Engineer: An arginine juts from a helix of this phage tail protein, facing a glutamate on my nanobody. The target sequence is: MDYNSIIQTVLGLIREETGHAVIVANGTGKQPVYPFCTYTVTSPYLPQHRGIEEQGVLTEDIELVFSFTWVSNSHIEAISLAQQTAAYFKTAEARQKLHDNGLAWVRNDGFGNRDTFITIDTERRHGFDTRFRTRVTHGEANAEVFDSVRIENTGG

The starting nanobody is: QWQLVESGGGLVQAGGSLRLSCTASGFTISNIAMGWYRQTAGNEREWVALILSNGNTFYADSVKGRFTISRDNAKNTVYLQMNSLKPEDTAVYYCTAEVLQPGLRIETYWGQGTPVTVSS

Analyst: That is target Arg15, in a salt bridge with binder Glu98. Numbering is sequential along each chain, with no antibody scheme, and residues are the binder's unless marked as the target's. All structures, and all verdicts on binding, are computed rather than measured.

Engineer: Besides that bridge, Tyr59 grazes target Glu16, and Ile106 in CDR3 rests on target Ile7 and Gln8, with a backbone hydrogen bond to target Tyr39. Would ordering p.Tyr59Lys/p.Glu98Thr/p.Ile106His give me a better binder?

Analyst: No, a far worse one is predicted, so the start remains the working design. No reliable pose emerges. Removing the bridging charge and making a hydrophobic contact polar are both plausible causes.

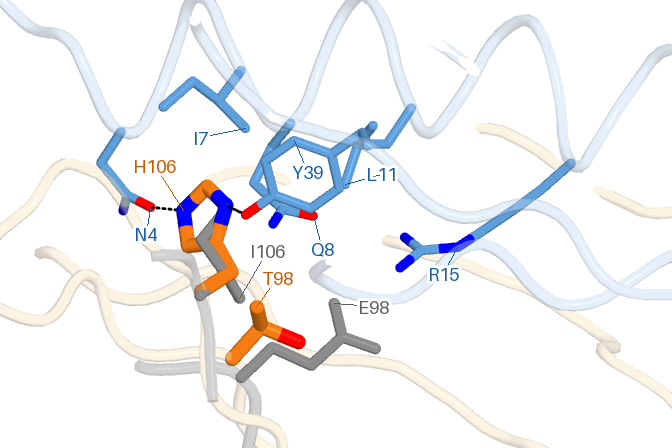
Edits p.Ile106His/p.Glu98Thr, old side chains gray and new orange, with target residues including Ile7, Gln8, Arg15 and Tyr39 in blue. In every panel, a dashed line is a polar contact in that particular model; some don't hold up in repeat predictions, and the text doesn't count them.

Engineer: In CDR2, Leu52 lies against target Gln8 and Asn56 brushes target Asn101, while Thr108 in CDR3 has no lasting contact. Does p.Leu52Asn/p.Asn56Thr/p.Thr108Ile do anything to binding?

Analyst: Yes, it greatly strengthens predicted binding and becomes the working design. In a shifted pose, Asn52 hydrogen-bonds to target Thr9 and Asn101, Thr56 to target Asn101, and the Thr57 backbone to target Lys97. Ile108 stays unengaged. Small polar groups may suit this polar patch, though no single edit can take the credit.

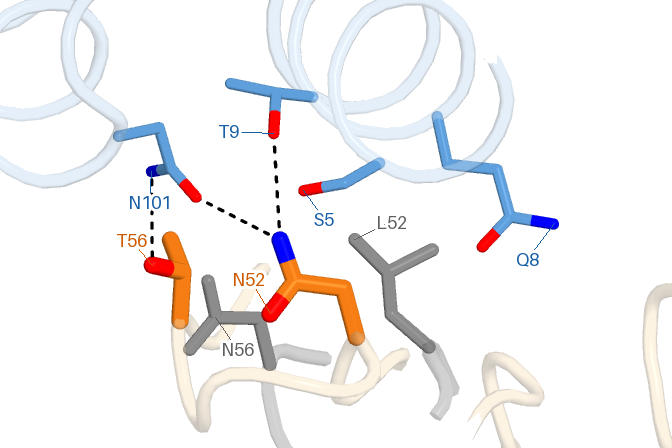
Edits p.Leu52Asn/p.Asn56Thr with target Ser5, Gln8, Thr9 and Asn101.

Engineer: Now Asn54 hydrogen-bonds to target Asn101 and the Tyr59 backbone to target Glu16, while Arg105 in CDR3 leans on target Val24. What's the binding outcome of p.Asn54Thr/p.Tyr59Asn/p.Arg105Met?

Analyst: No meaningful shift is predicted, so the working design stands. All those contacts survive, probably because threonine still offers a hydrogen bond, the backbone bond needs no particular side chain, and methionine mimics arginine's hydrocarbon stem.

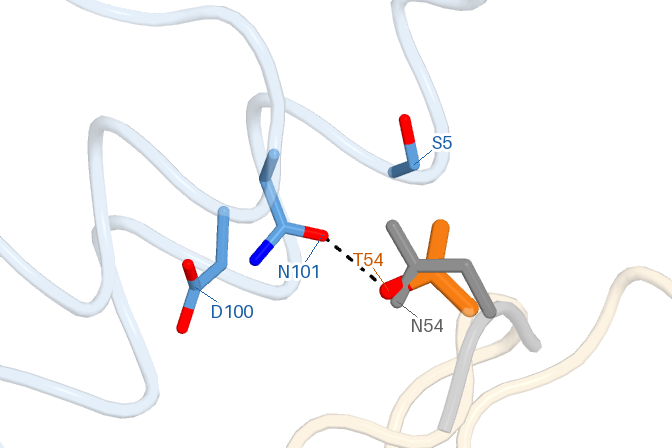
Edit p.Asn54Thr with target Ser5, Asp100 and Asn101.

Engineer: Thr28 in CDR1 has no stable partner, and Thr57 bonds to target Lys97 through its backbone. Would p.Thr28Ser/p.Thr57Ser give me a better binder?

Analyst: No, an equivalent one is expected, and it isn't adopted. Ser28 stays free and Ser57 keeps the bond, so both threonine methyl groups seem dispensable.

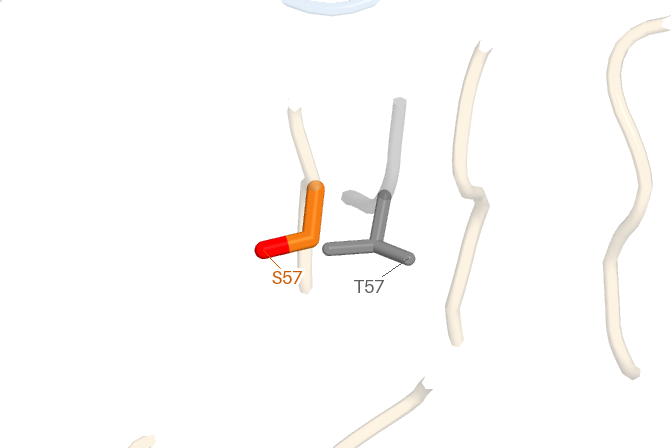
Edit p.Thr57Ser, with no target residue near enough to draw.

Engineer: Does p.Thr28Ser/p.Asn54Asp do anything at all, given that Thr28 is free and Asn54 bonds to target Asn101?

Analyst: Yes, it strengthens modelled binding, and both edits join the working design. Ser28 is unengaged, Asp54 only skims target Asn101, and Asn52 loses its hydrogen bonds. But the pose shifts to engage the framework: Arg45 pairs backbones with target Val33, Glu46 meets that valine, and Trp47 reaches target Gly19. That seating may explain the gain. Asp54 is the likelier cause, since Ser28 also appears in a neutral variant, but it isn't isolated.

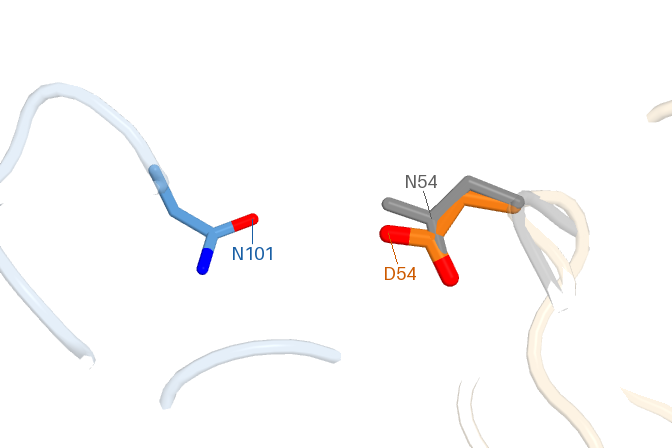
Edit p.Asn54Asp with target Asn101, the old binder laid onto the new pose.

Engineer: Asn31 in CDR1 has a backbone hydrogen bond to target Asn4, which Leu100 in CDR3 also touches. What's the outcome of p.Asn31Thr/p.Leu100Asn?

Analyst: No meaningful shift in computed binding, so neither edit is kept. Thr31 retains the backbone bond and adds one to target Gln8, while Asn100 hardly reaches target Asn4. Small gains and losses may cancel.

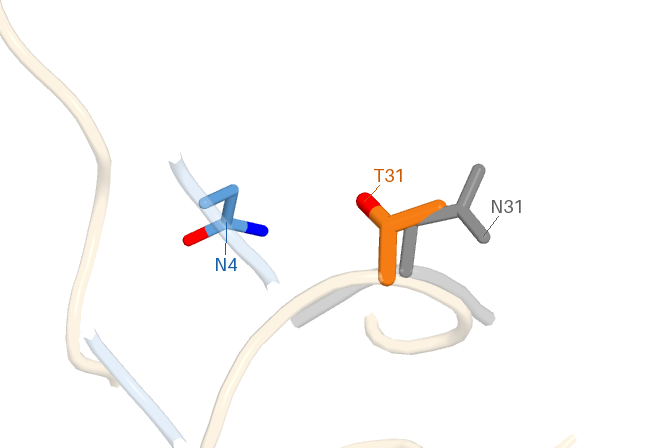
Edit p.Asn31Thr with target Asn4.

Engineer: Leu50 in CDR2 contacts target Arg15. Leu104 in CDR3 nestles among target Tyr3, Val41 and Pro44, its backbone bonded to target Tyr39. Would ordering p.Leu50Phe/p.Leu104Tyr improve on what I have?

Analyst: No, the prediction is a far worse binder, so the leucines stay. Both rings keep those partners, but Phe58 loses target Arg15, and Glu98 and Ile106 lose target Gln8. The added bulk may disturb the neighbours' fit along the helix.

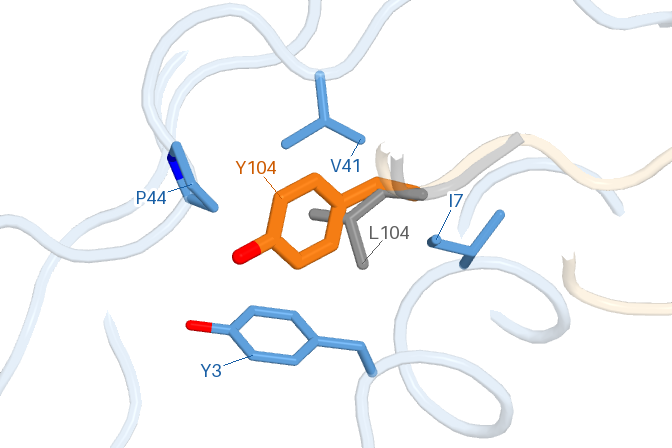
Edit p.Leu104Tyr with target Tyr3, Ile7, Val41 and Pro44.

Engineer: Arg105 now lies on target Val24 and hydrogen-bonds to the backbone of target Ala25 and Asn26. Glu107 lightly brushes target Val24, Gly27 and Thr28. Does p.Arg105Gly/p.Glu107Arg affect binding?

Analyst: Yes, it sharply weakens predicted binding and is dropped. Gly105 makes only glancing contact, Arg107 finds no partner, and the pose shifts, costing framework contacts with target Val33 and Gly19. Glycine cannot replace arginine's reach to that loop, and the charge reversal may also hurt.

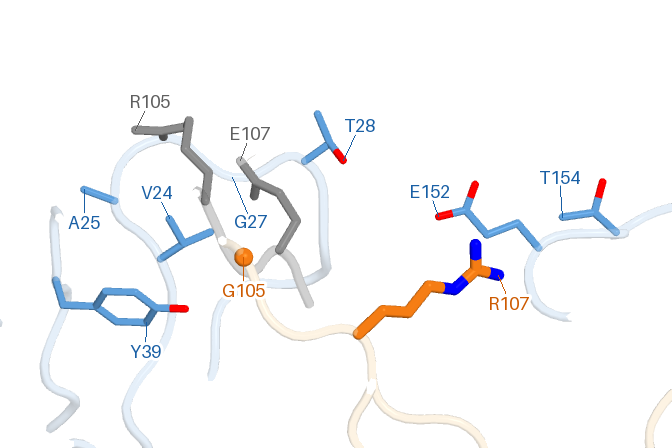
Edits p.Arg105Gly/p.Glu107Arg with target residues including Val24, Ala25, Gly27 and Thr28.

Engineer: Ser30 in CDR1 has no regular contact, and Glu107 has only that light touch. What's the binding outcome of p.Ser30Thr/p.Glu107Ser?

Analyst: A predicted reduction, so the working design holds. Neither new residue engages the target, and Leu50 loses target Arg15. Glutamate's charge or length may matter, but the contacts don't clearly explain this.

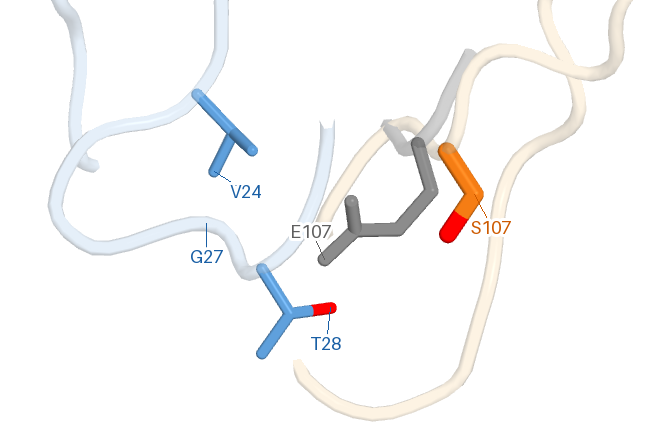
Edit p.Glu107Ser with target Val24, Gly27 and Thr28.

Engineer: Glu98 bonds to target Gln8 and Arg15, Arg105 holds target Val24 through Asn26, and Ile106 covers target Ile7 and Gln8. Would p.Glu98Leu/p.Arg105Ser/p.Ile106Val give me a better binder?

Analyst: No, a much worse one is expected, and it is set aside. In a shifted pose, Leu98 touches target Gln8 but cannot form the salt bridge. Ser105 keeps target Val24 without the hydrogen bonds, and Val106 keeps its backbone bond but loses target Ile7. Any of these losses could contribute.

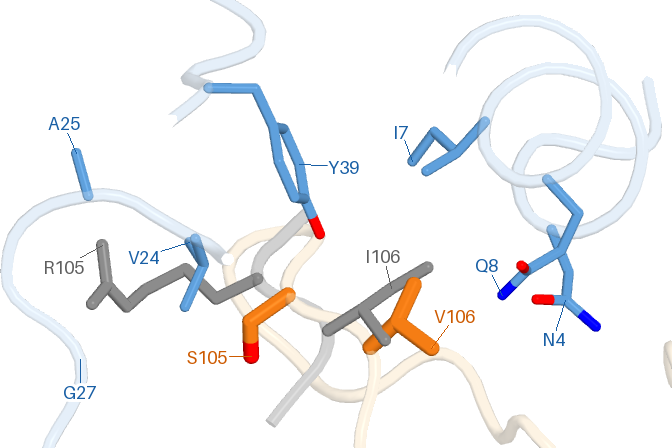
Edits p.Ile106Val/p.Arg105Ser with target residues including Ile7, Gln8, Val24 and Tyr39.

Engineer: Ser28 is free, while Arg105 grips the stretch beginning at target Val24 and Glu107 skirts it. Does p.Ser28Glu/p.Arg105Tyr/p.Glu107Thr do anything to binding?

Analyst: Yes, it weakens computed binding greatly, so nothing carries forward. Glu28 and Thr107 lack partners, and the pose moves the framework off target Val33. Tyr105 covers target Val24 without bonding to the adjoining backbone, which suggests that covering the valine isn't enough here, though the other edits may share the blame.

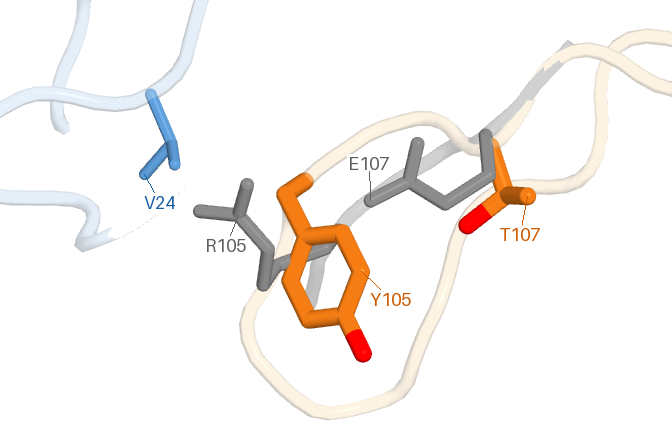
Edits p.Arg105Tyr/p.Glu107Thr with target Val24, the old binder laid onto the new pose.

Engineer: Ser30 is unengaged, the Asn31 backbone bonds to target Asn4, and Asp54 skims target Asn101. What's the outcome of p.Ser30Gly/p.Asn31Leu/p.Asp54Ile?

Analyst: A reduction in modelled binding, and the variant is left behind. Leu31 keeps the backbone bond and Ile54 settles against target Asn101, but in a different pose. Hydrophobic side chains may be poor partners for these polar amides.

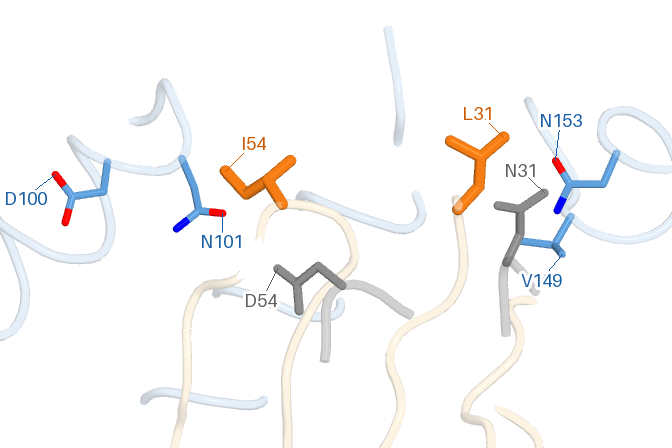
Edits p.Asn31Leu/p.Asp54Ile with target Asp100, Asn101, Val149 and Asn153.

Engineer: Asn52, Asp54 and Tyr59 just graze target Gln8, Asn101 and Gly19, respectively. Would ordering p.Asn52Asp/p.Asp54Gly/p.Tyr59Ile get me a better binder?

Analyst: No, an equivalent one is predicted, leaving the working design unchanged. Asp52 and Gly54 have no lasting contacts, and Ile59 still grazes target Gly19. These positions seem peripheral in this pose, and Asp54 itself appears replaceable.

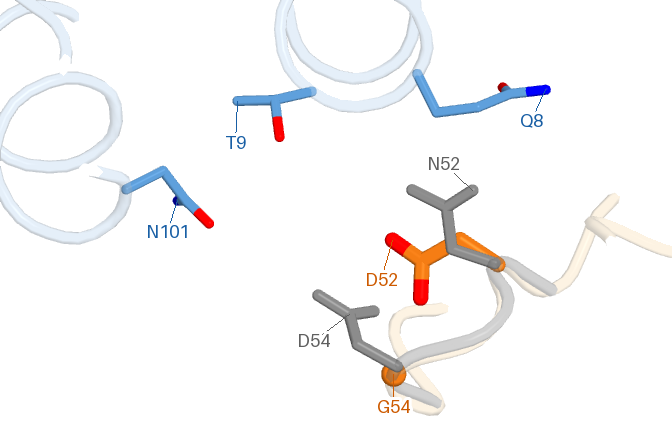
Edits p.Asn52Asp/p.Asp54Gly with target Gln8, Thr9 and Asn101.

Engineer: Ser28 and Ile32 in CDR1 have no consistent target partner, and Asn52 brushes target Gln8. Does p.Ser28Thr/p.Ile32Asn/p.Asn52Leu change binding at all?

Analyst: Yes, predicted binding is far weaker, so it is discarded. Leu52 rests on target Gln8, while Thr28 and Asn32 stay unengaged. The contacts don't explain so large a drop. Perhaps Ile32 supports its own loop, or leucine suits the polar patch poorly.

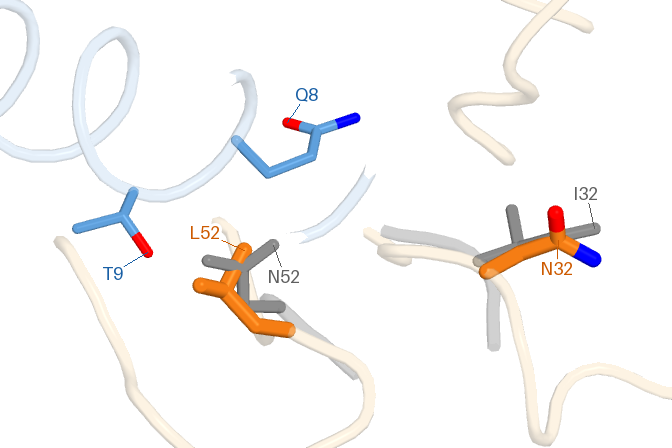
Edits p.Asn52Leu/p.Ile32Asn with target Gln8 and Thr9.

Engineer: Asn31 bonds to target Asn4, nearby Ala33 just reaches target Gln8, and Arg105 holds target Val24 through Asn26. What's the binding outcome of p.Asn31Phe/p.Ala33Gly/p.Arg105Asn?

Analyst: A large predicted reduction, so the working design stays. There is no trustworthy pose to read contacts from. Asparagine may be too short to stand in for arginine, and the other edits could unsettle CDR1.

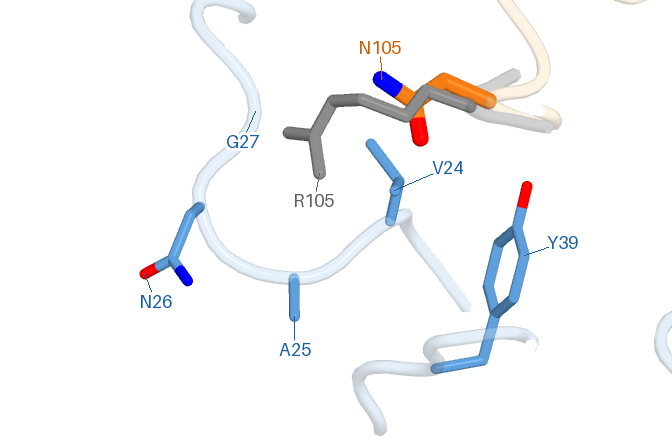
Edit p.Arg105Asn with target Val24, Ala25, Asn26, Gly27 and Tyr39.

Engineer: Leu100 lies against target Asn4, and Glu107 skirts target Val24, Gly27 and Thr28. Would p.Leu100Tyr/p.Glu107Val give me a better binder than I have now?

Analyst: No, a worse one is expected, and it isn't kept. Tyr100 touches target Tyr3 as well as Asn4, while Val107 has no stable contact. Every variant replacing Glu107 has lost ground, hinting that it matters more than its faint contacts suggest.

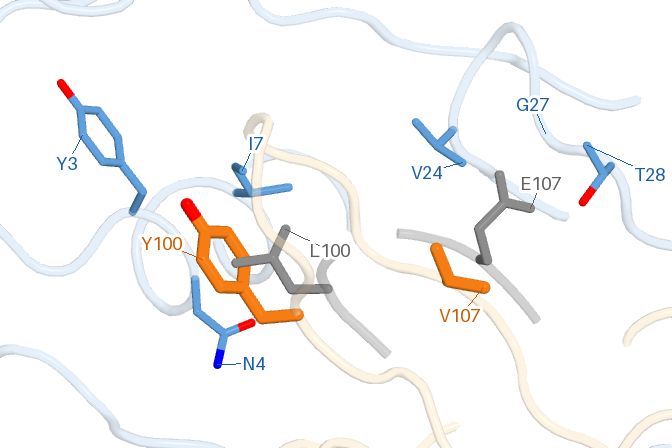
Edits p.Leu100Tyr/p.Glu107Val with target residues including Tyr3, Asn4, Val24 and Thr28.

Engineer: Asn52 brushes target Gln8, and Gln101 in CDR3 has no regular partner. Does p.Asn52Leu/p.Gln101Gly do anything to binding?

Analyst: Yes, it weakens modelled binding and is rejected. Gly101 stays free and Leu52 presses on target Gln8, while Ile106 loses that residue and Asn31 loses its bond to target Asn4. This again suggests that position 52 prefers a polar side chain, though glycine could also loosen CDR3.

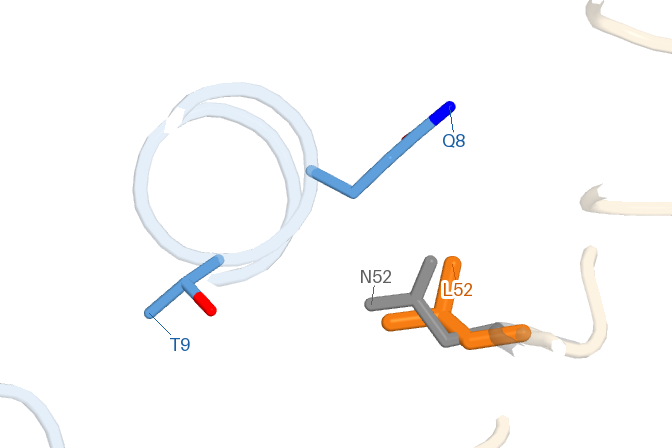
Edit p.Asn52Leu with target Gln8 and Thr9.

Engineer: Which design comes out best overall?

Analyst: The one carrying p.Thr28Ser/p.Leu52Asn/p.Asn54Asp/p.Asn56Thr/p.Thr108Ile. It is predicted to bind far better than the start, with a confidently modelled interface. Its sequence is: QWQLVESGGGLVQAGGSLRLSCTASGFSISNIAMGWYRQTAGNEREWVALINSDGTTFYADSVKGRFTISRDNAKNTVYLQMNSLKPEDTAVYYCTAEVLQPGLRIEIYWGQGTPVTVSS

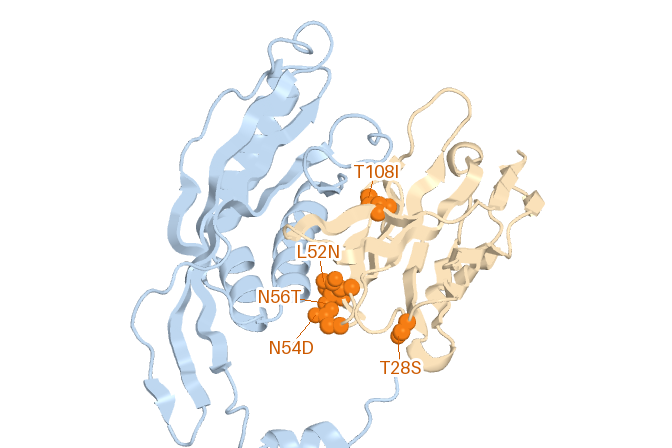
The whole final complex, target pale blue and binder pale orange, with side chains that differ from the start as orange spheres.

Engineer: So what does this target want from a binder?

Analyst: The predictions favor an interface carried largely by CDR3. Acidic Glu98 pairs with target Arg15 and Gln8. Aliphatic Leu104 fits among target Tyr3, Val41 and Pro44, and Ile106 against target Ile7 and Gln8, with both backbones bonded to target Tyr39. Long, hydrogen-bonding Arg105 reaches across target Val24 to the backbone beyond. Elsewhere, hydrophobic Trp47, Leu50 and Phe58 surround target Arg15, and framework residues Glu44 to Glu46 meet target Val33.

In CDR2, the predictions favor small polar residues at 52 and 56, and a small or polar one at 54. They argue against leucine at 52, aromatic bulk at 50 and 104 together, and replacing Glu98, Ile106 or Glu107. Arg105 is also best kept: only methionine is tolerated, in a design where the arginine already lacks its hydrogen bonds. Since every variant combines edits, each of these single-position preferences remains an inference.